The target was a bacterial polymerase beta nucleotidyltransferase domain-containing protein.

Target sequence: MITDYERNVILQYAKKYNVSSVLLFGSSIEEEGANDIDLGVRGIEKKLFFKFYAELVKHLSKPVDLVDLSRKSLFNDIVEETGVRIYG

Starting nanobody, numbered sequentially along the chain: QVQLVESGGGLVQAGGSLRLSCAASGFSIRNSIVYWYRQAPGKEREWVAAIDSDGDSPRYADSVKGRFTISRDNAKNTVYLQMNSLKPEDTAVYYCNVLREDDDDDLYRYWGQGTQVTVSA

Co-folded model of the target and the binder:
């Protein structure tokens, strides 16, 4: 699980970068005090993805794993099926 | 050929200092986020520090704040971890990890092979 502060940071920058949706996946869904923040995003311009990633790294106190779900992969399909949508 | 090479590890007494380097070749670190991780025997890999592409907002794990400093030298294509006031608990293999953006806005993530740091009591 993520804190209210972490959620607010993620949503703030998702809005700033015109992200369509954000999913929380992995241990971040179930575990309080998870060691990292695992996010899948959809509908972000390719040129903005790294900037969005960098903003999250800058403002969160845990490491962030950010995946662009617009690309096709078996991993991304799993994230889409198992993730919890927190924005969009 | 892309390569990350960590160096600067070694054996040091508690209270001592080491400076780790992560030298990149085959790409420029200018458009990259660089992380240091560490892994002690029998433990999961843990994050230590991060520095973004412009270097003005370094971030640290609570366990190392005030003792470790991450920095980058884009001209030397190298990231550093200055480790001061070392404790036996800092004993681990230290890894650098680079997330970079290329000219086509594609992202790549690279890991180095690690450098051993051993802090004796």
């Amino acid at each position: 699980m993520i804190t209210d502060y972490e959620r607010n940071v993620i949503l703030q920058y998702a809005k700033k970068y015109n992200v369509s949706s954000v999913l929380l996946f992995g241990s971040s869904i179930e575990e309080e005090g998870a060691n990292d923040i695992d996010l899948g995003v959809r509908g972000i311009e390719k040129k903005l993805f790294f900037k969005f990633y960098a903003e999250l790294v800058k403002h969160l106190s845990k490491p962030v794993d950010l995946v662009d779900l617009s690309r096709k992969s078996l991993f991304n399909d799993i994230v889409e099926e198992t993730g919890v949508r927190i924005y969009g | 050929q892309v390569q990350l090479v960590e160096s600067g590890g070694g054996l040091v007494q508690a209270g001592g200092s080491l400076r780790l380097s992560c030298a990149a070749s085959g790409f420029s670190i200018r458009n990259s986020i660089v992380y240091w991780y560490r892994q002690a025997p029998g433990k999961e890999r843990e994050w230590v520090a991060a520095i973004d592409s412009d270097g003005d907002s370094p971030r640290y794990a609570d366990s190392v704040k005030g003792r470790f400093t991450i920095s980058r030298d884009n001209a030397k294509n190298t990231v550093y971890l200055q480790m001061n006031s070392l404790k036996p608990e800092d004993t681990a293999v230290y890894y650098c990890n680079v997330l970079r953006e290329d000219d086509d806005d594609d992202l790549y993530r690279y890991w180095g092979q690690g450098t051993q740091v051993t802090v004796s009591a």

All structures and binding effects here were computed, and would need experiments to confirm them.

## Position 105

Tyrosine in place of the binder's Asp105 was a predicted improvement on the starting design. Both side chains, in CDR3, packed against the target's Lys46 and Lys47. Aspartate might seem the natural partner for lysine, but it had formed no salt bridge here, and an aromatic ring probably covered the lysines' long hydrocarbon stems better. This variant became the parent.

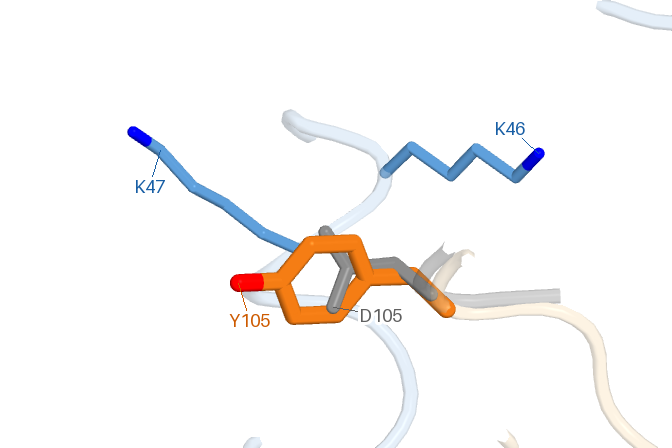
Tyrosine in place of Asp105 beside Lys46 and Lys47, with the old side chain gray, the new one orange and target residues blue. Here and below, any dashes link polar atoms that lie close in one sampled model; some don't hold up in repeat predictions, and the text doesn't count them.

## Position 107

Valine in place of Leu107 neither helped nor hurt predicted binding. The shorter CDR3 side chain still met the target's Phe49 and Phe50 but no longer reached Tyr53. Elsewhere, the binder's Tyr35 gained contact with target Pro63, its Arg59 hydrogen-bonded to the target's Lys58 backbone, and its Trp47 left target Ser61. These shifts may have balanced out, and leucine stayed.

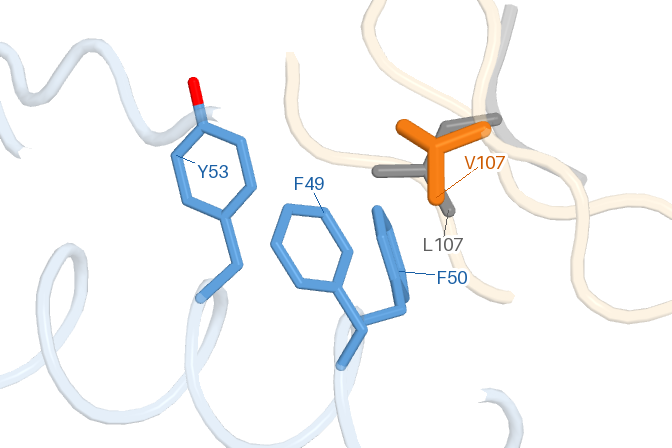
Valine in place of Leu107, near the target's Phe49, Phe50 and Tyr53.

## Position 59

With tyrosine in place of Arg59, in CDR2, predicted affinity decreased. Arginine had hydrogen-bonded to the backbone of the target's Leu60; tyrosine bonded to the backbone of Val57 and Lys58 and packed against both and Ser61. However, the binder's Asp56 and Ser57 lost hold of target Lys58, and its Trp47 lost Ser61. The rigid ring may have made its contacts at its neighbors' expense. Arginine was retained.

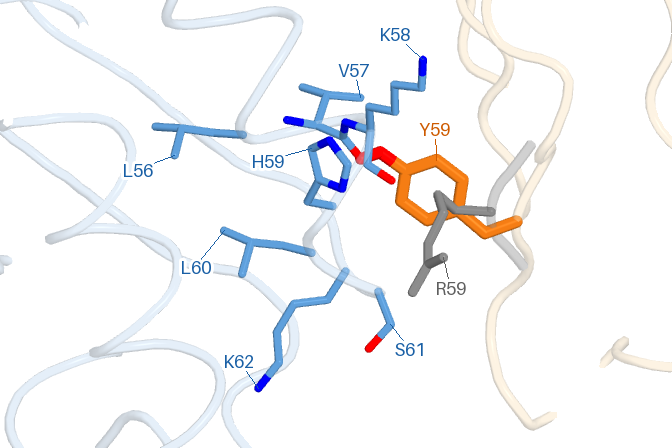
Tyrosine in place of Arg59, along the target's stretch from Leu56 to Lys62.

## Positions 99 and 106

Serine in place of Leu99, with glutamate in place of Asp106, was predicted to reduce affinity sharply. Leucine had rested against the target's Phe50 and Tyr53, which serine only grazed. Glutamate kept the salt bridge to target Lys46 and added one to Arg71, while the binder's Arg109 paired with target Asp65. Lost hydrophobic packing probably outweighed the new charge pairs, although the two CDR3 mutations were not separated. Neither was kept.

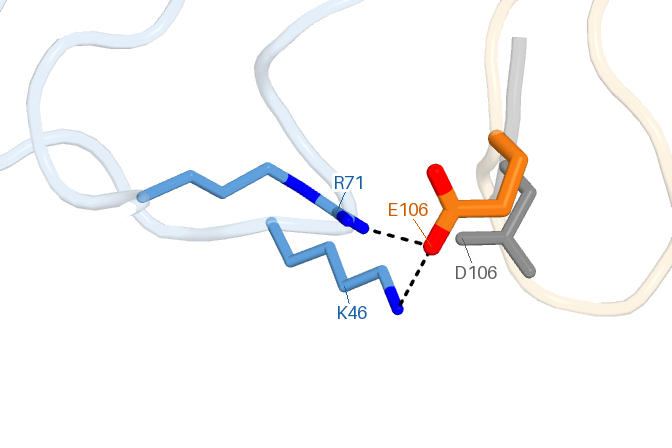
Glutamate in place of Asp106, with the target's Lys46 and Arg71.

## Position 57

The variant with threonine in place of Ser57 looked neither better nor worse than the parent in the predictions. Either small CDR2 residue lay against the target's Lys58. The salt bridge from the binder's Asp56 to that lysine disappeared, suggesting that this pairing contributed little. The parent stood.

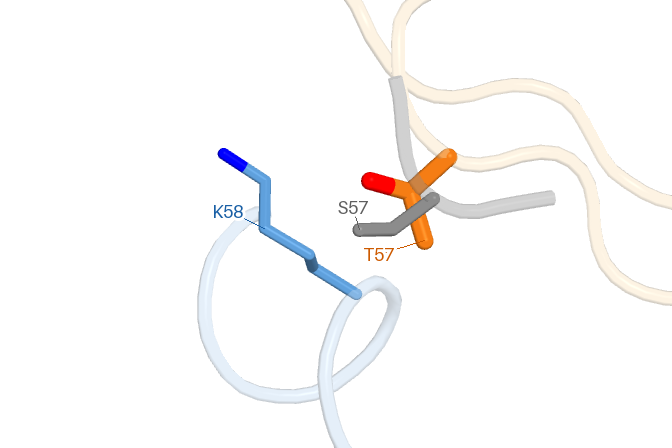
Threonine in place of Ser57, next to the target's Lys58.

## Position 59 revisited

Threonine in place of Arg59 had no appreciable effect on computed binding. It gave up the hydrogen bond to the target's Leu60 backbone and only brushed Val57, Lys58 and Leu60. That bond thus seemed dispensable, so tyrosine's earlier penalty more likely reflected a poor fit than the absence of arginine. Arg59 remained.

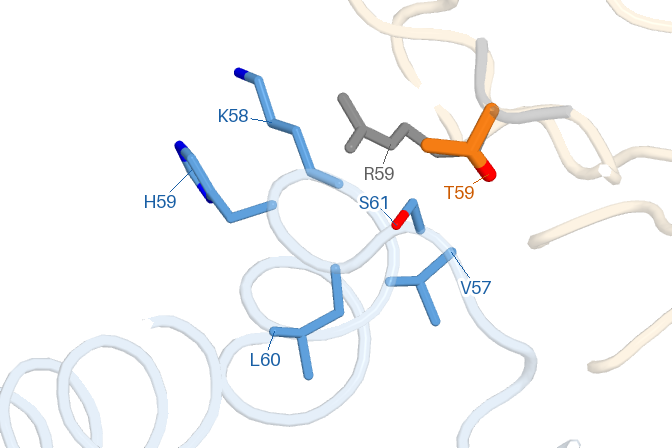
Threonine in place of Arg59, near target residues Val57 to Ser61.

## Positions 105 and 106

Phenylalanine in place of Tyr105, with tryptophan in place of Asp106, was a predicted step back from the parent. Phenylalanine preserved the packing on the target's Lys46 and Lys47. Tryptophan touched Lys46 but could not replace aspartate's salt bridge, and the binder's Leu107 slipped off target Tyr53. The missing charge was a plausible cause, though tyrosine's hydroxyl might also have mattered. Both mutations were dropped.

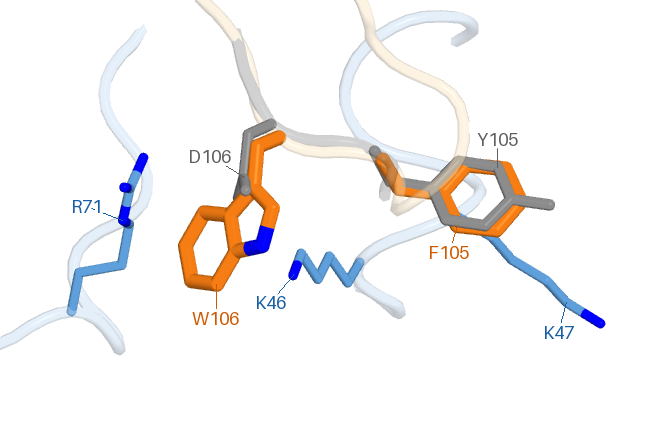
Phenylalanine in place of Tyr105 and tryptophan in place of Asp106, with the target's Lys46, Lys47 and Arg71.

## Position 52

Glutamate in place of Asp52, in CDR2, neither aided nor hindered predicted binding. Aspartate had scarcely reached the target's Lys58; the longer glutamate packed against it, but without a salt bridge. The binder's Arg59 gained a hydrogen bond to that lysine's backbone, while its Trp47 and Leu107 lost target Ser61 and Tyr53, respectively. Extending the acid brought no evident net gain, so it was not adopted.

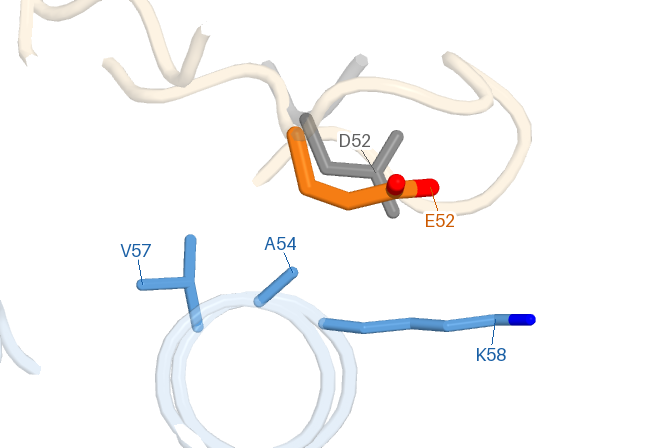
Glutamate in place of Asp52, facing the target's Ala54, Val57 and Lys58.

## Positions 33 and 101

For valine in place of Ile33, with tyrosine in place of Glu101, predicted affinity fell steeply. In the parent, Ile33 of CDR1 had nestled among the target's Phe50, Tyr53, Ala54 and Val57, and Glu101 of CDR3 had leaned on Phe50. The variant could not be placed reliably on the target, so its contacts offered no explanation. Trimming a central hydrophobic residue or crowding Phe50 could each have been responsible. The parent was kept.

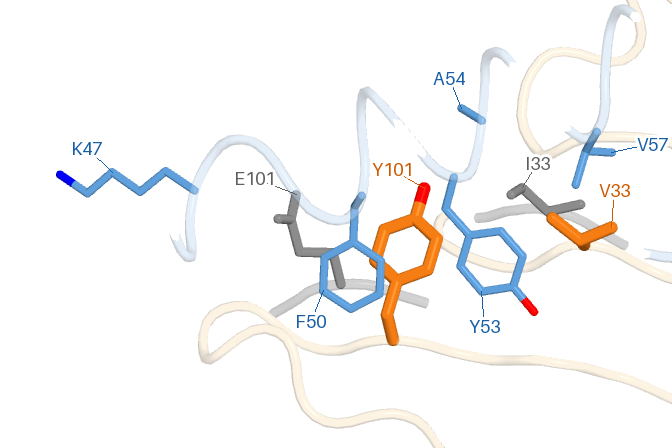
Valine in place of Ile33 and tyrosine in place of Glu101, with the target's Lys47, Phe50, Tyr53, Ala54 and Val57.

## Position 99

Tyrosine in place of Leu99 was predicted to be affinity-neutral. Like leucine, it packed on the target's Phe50 and Tyr53. The binder's Tyr35 gained a hydrogen bond to Tyr53, while its Arg109 and Leu107 lost their contacts with that ring. Set beside the serine variant, this suggested that position 99 needed nonpolar bulk more than a particular shape. Leucine stayed.

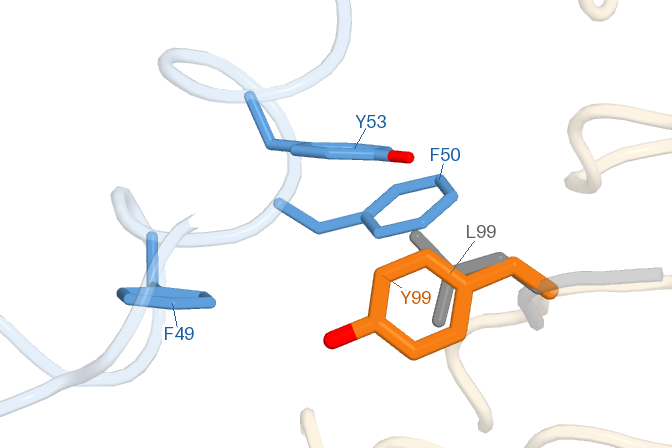
Tyrosine in place of Leu99, beside the target's Phe49, Phe50 and Tyr53.

## Positions 31 and 52

With glycine in place of Asn31 and valine in place of Asp52, the variant looked like a better binder than the parent in the predictions. Position 31, in CDR1, hardly touched the target's Phe50 before or after. Valine, however, packed against target Val57 and Lys58, where aspartate had only grazed the lysine. The binder's Asp56 again lost its salt bridge. New nonpolar contact was the likelier source of the gain, though glycine's share was not isolated. Both mutations passed into the new parent.

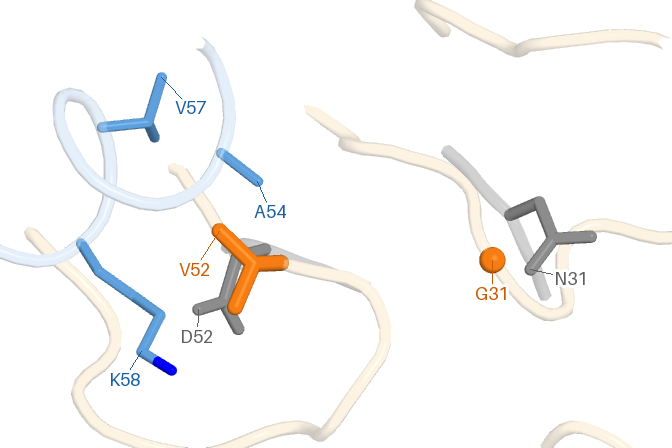
Valine in place of Asp52 and glycine in place of Asn31, with the target's Ala54, Val57 and Lys58.

## Position 55

Aspartate in place of Gly55 left computed binding essentially unaffected. Glycine, in CDR2, had made no consistent contact. Aspartate formed a salt bridge with the target's Lys58, and the binder's Val52 additionally reached target Ala54. Charge pairs on a protein surface often barely repay the cost of displacing water, which may have applied here. Glycine was retained.

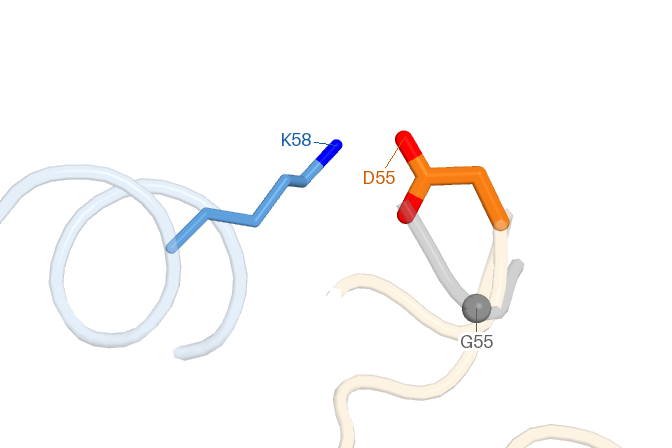
Aspartate in place of Gly55, with the target's Lys58.

## Position 104

Serine in place of Asp104 amounted to no predicted change from the parent. Both CDR3 residues hydrogen-bonded to the target's Lys46 through their own backbone, an interaction that needs no particular side chain. The acid therefore appeared unnecessary, but the parent stayed as it was.

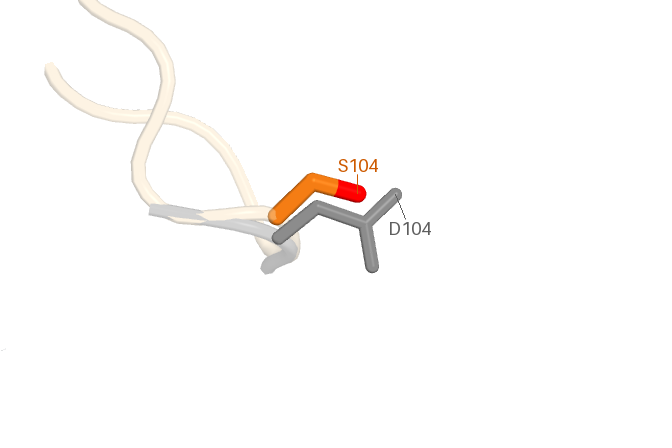
Serine in place of Asp104, with no target residue close enough to be drawn.

## Positions 31 and 52 revisited

Arginine in place of Gly31, with lysine in place of Val52, hurt predicted binding badly. Arginine remained at the fringe of the target's Phe50. Lysine lost valine's contact with target Val57 and brought a positive charge close to Lys58. Repulsion and lost packing probably acted together, though a contribution from arginine could not be excluded. Neither mutation was carried forward.

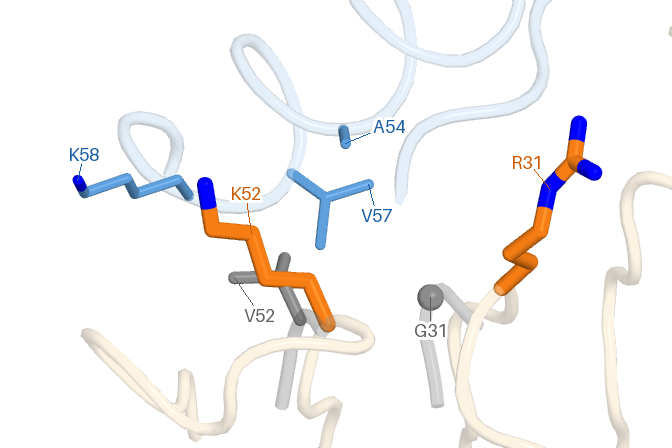
Lysine in place of Val52 and arginine in place of Gly31, with the target's Ala54, Val57 and Lys58.

## Position 57 revisited

For threonine in place of Ser57, now on the Val52 parent, predicted affinity held steady. Serine had only skimmed the target's Lys58 in this background, whereas threonine packed against it. The added methyl group apparently offered too little to matter, and serine remained.

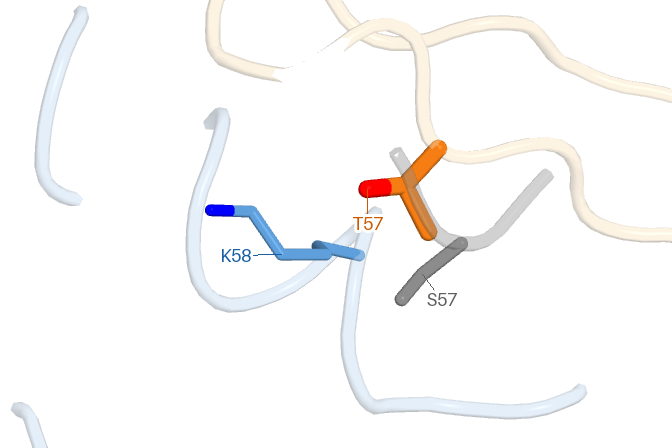
Threonine in place of Ser57, beside the target's Lys58.

## Positions 52 and 105

Aspartate in place of both Val52 and Tyr105 was predicted to lower affinity greatly. Asp52 made only glancing contact with the target's Val57 and Lys58, while Asp105 still packed on Lys46 and Lys47. Neither formed a salt bridge. Gly31 was still present and did not prevent the loss, supporting the inference that valine and tyrosine had supplied most of the gains. The parent was kept.

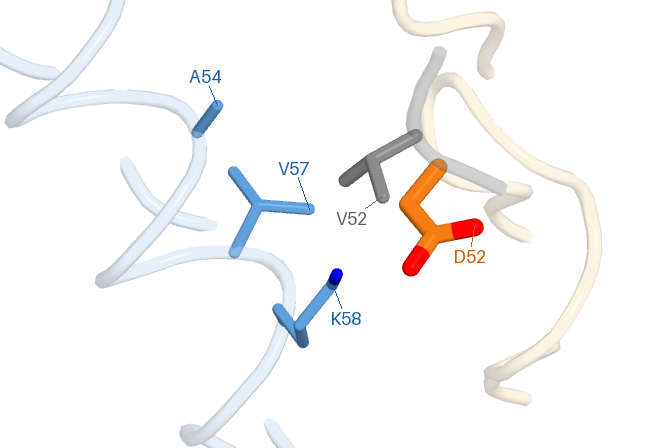
Aspartate in place of Val52, near the target's Ala54, Val57 and Lys58.

## The resulting design

The best design carried Gly31, Val52 and Tyr105. It was predicted to bind far better than the starting nanobody, with moderate confidence in the modelled interface.

Final sequence: QVQLVESGGGLVQAGGSLRLSCAASGFSIRGSIVYWYRQAPGKEREWVAAIVSDGDSPRYADSVKGRFTISRDNAKNTVYLQMNSLKPEDTAVYYCNVLREDDDYDLYRYWGQGTQVTVSA

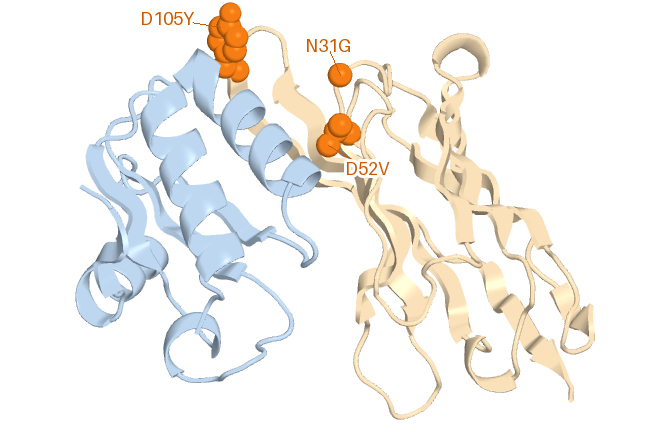
The final complex, with the target pale blue, the binder pale orange and side chains that differ from the start as orange spheres.

The predictions favored nonpolar coverage of the target's helical surface formed by Phe49, Phe50, Tyr53, Ala54 and Val57. The binder supplied this through Ile33, a bulky leucine or tyrosine at 99, and leucine or valine at 107. At the flanking target lysines, they favored packing: tyrosine at binder position 105 against Lys46 and Lys47, and valine at 52 against Val57 and Lys58. The salt bridge from binder Asp106 to target Lys46 seemed worth keeping, whereas binder positions 55, 57 and 104 tolerated the small polar replacements tried.

The predictions disfavored aspartate at binder position 105 and tyrosine at 59. On the less certain evidence of paired mutations, they also argued against lysine or aspartate at 52, serine at 99, tryptophan at 106, and valine at 33 combined with tyrosine at 101. Although this site was rich in lysine, the predictions favored fitting nonpolar side chains against it over adding salt bridges.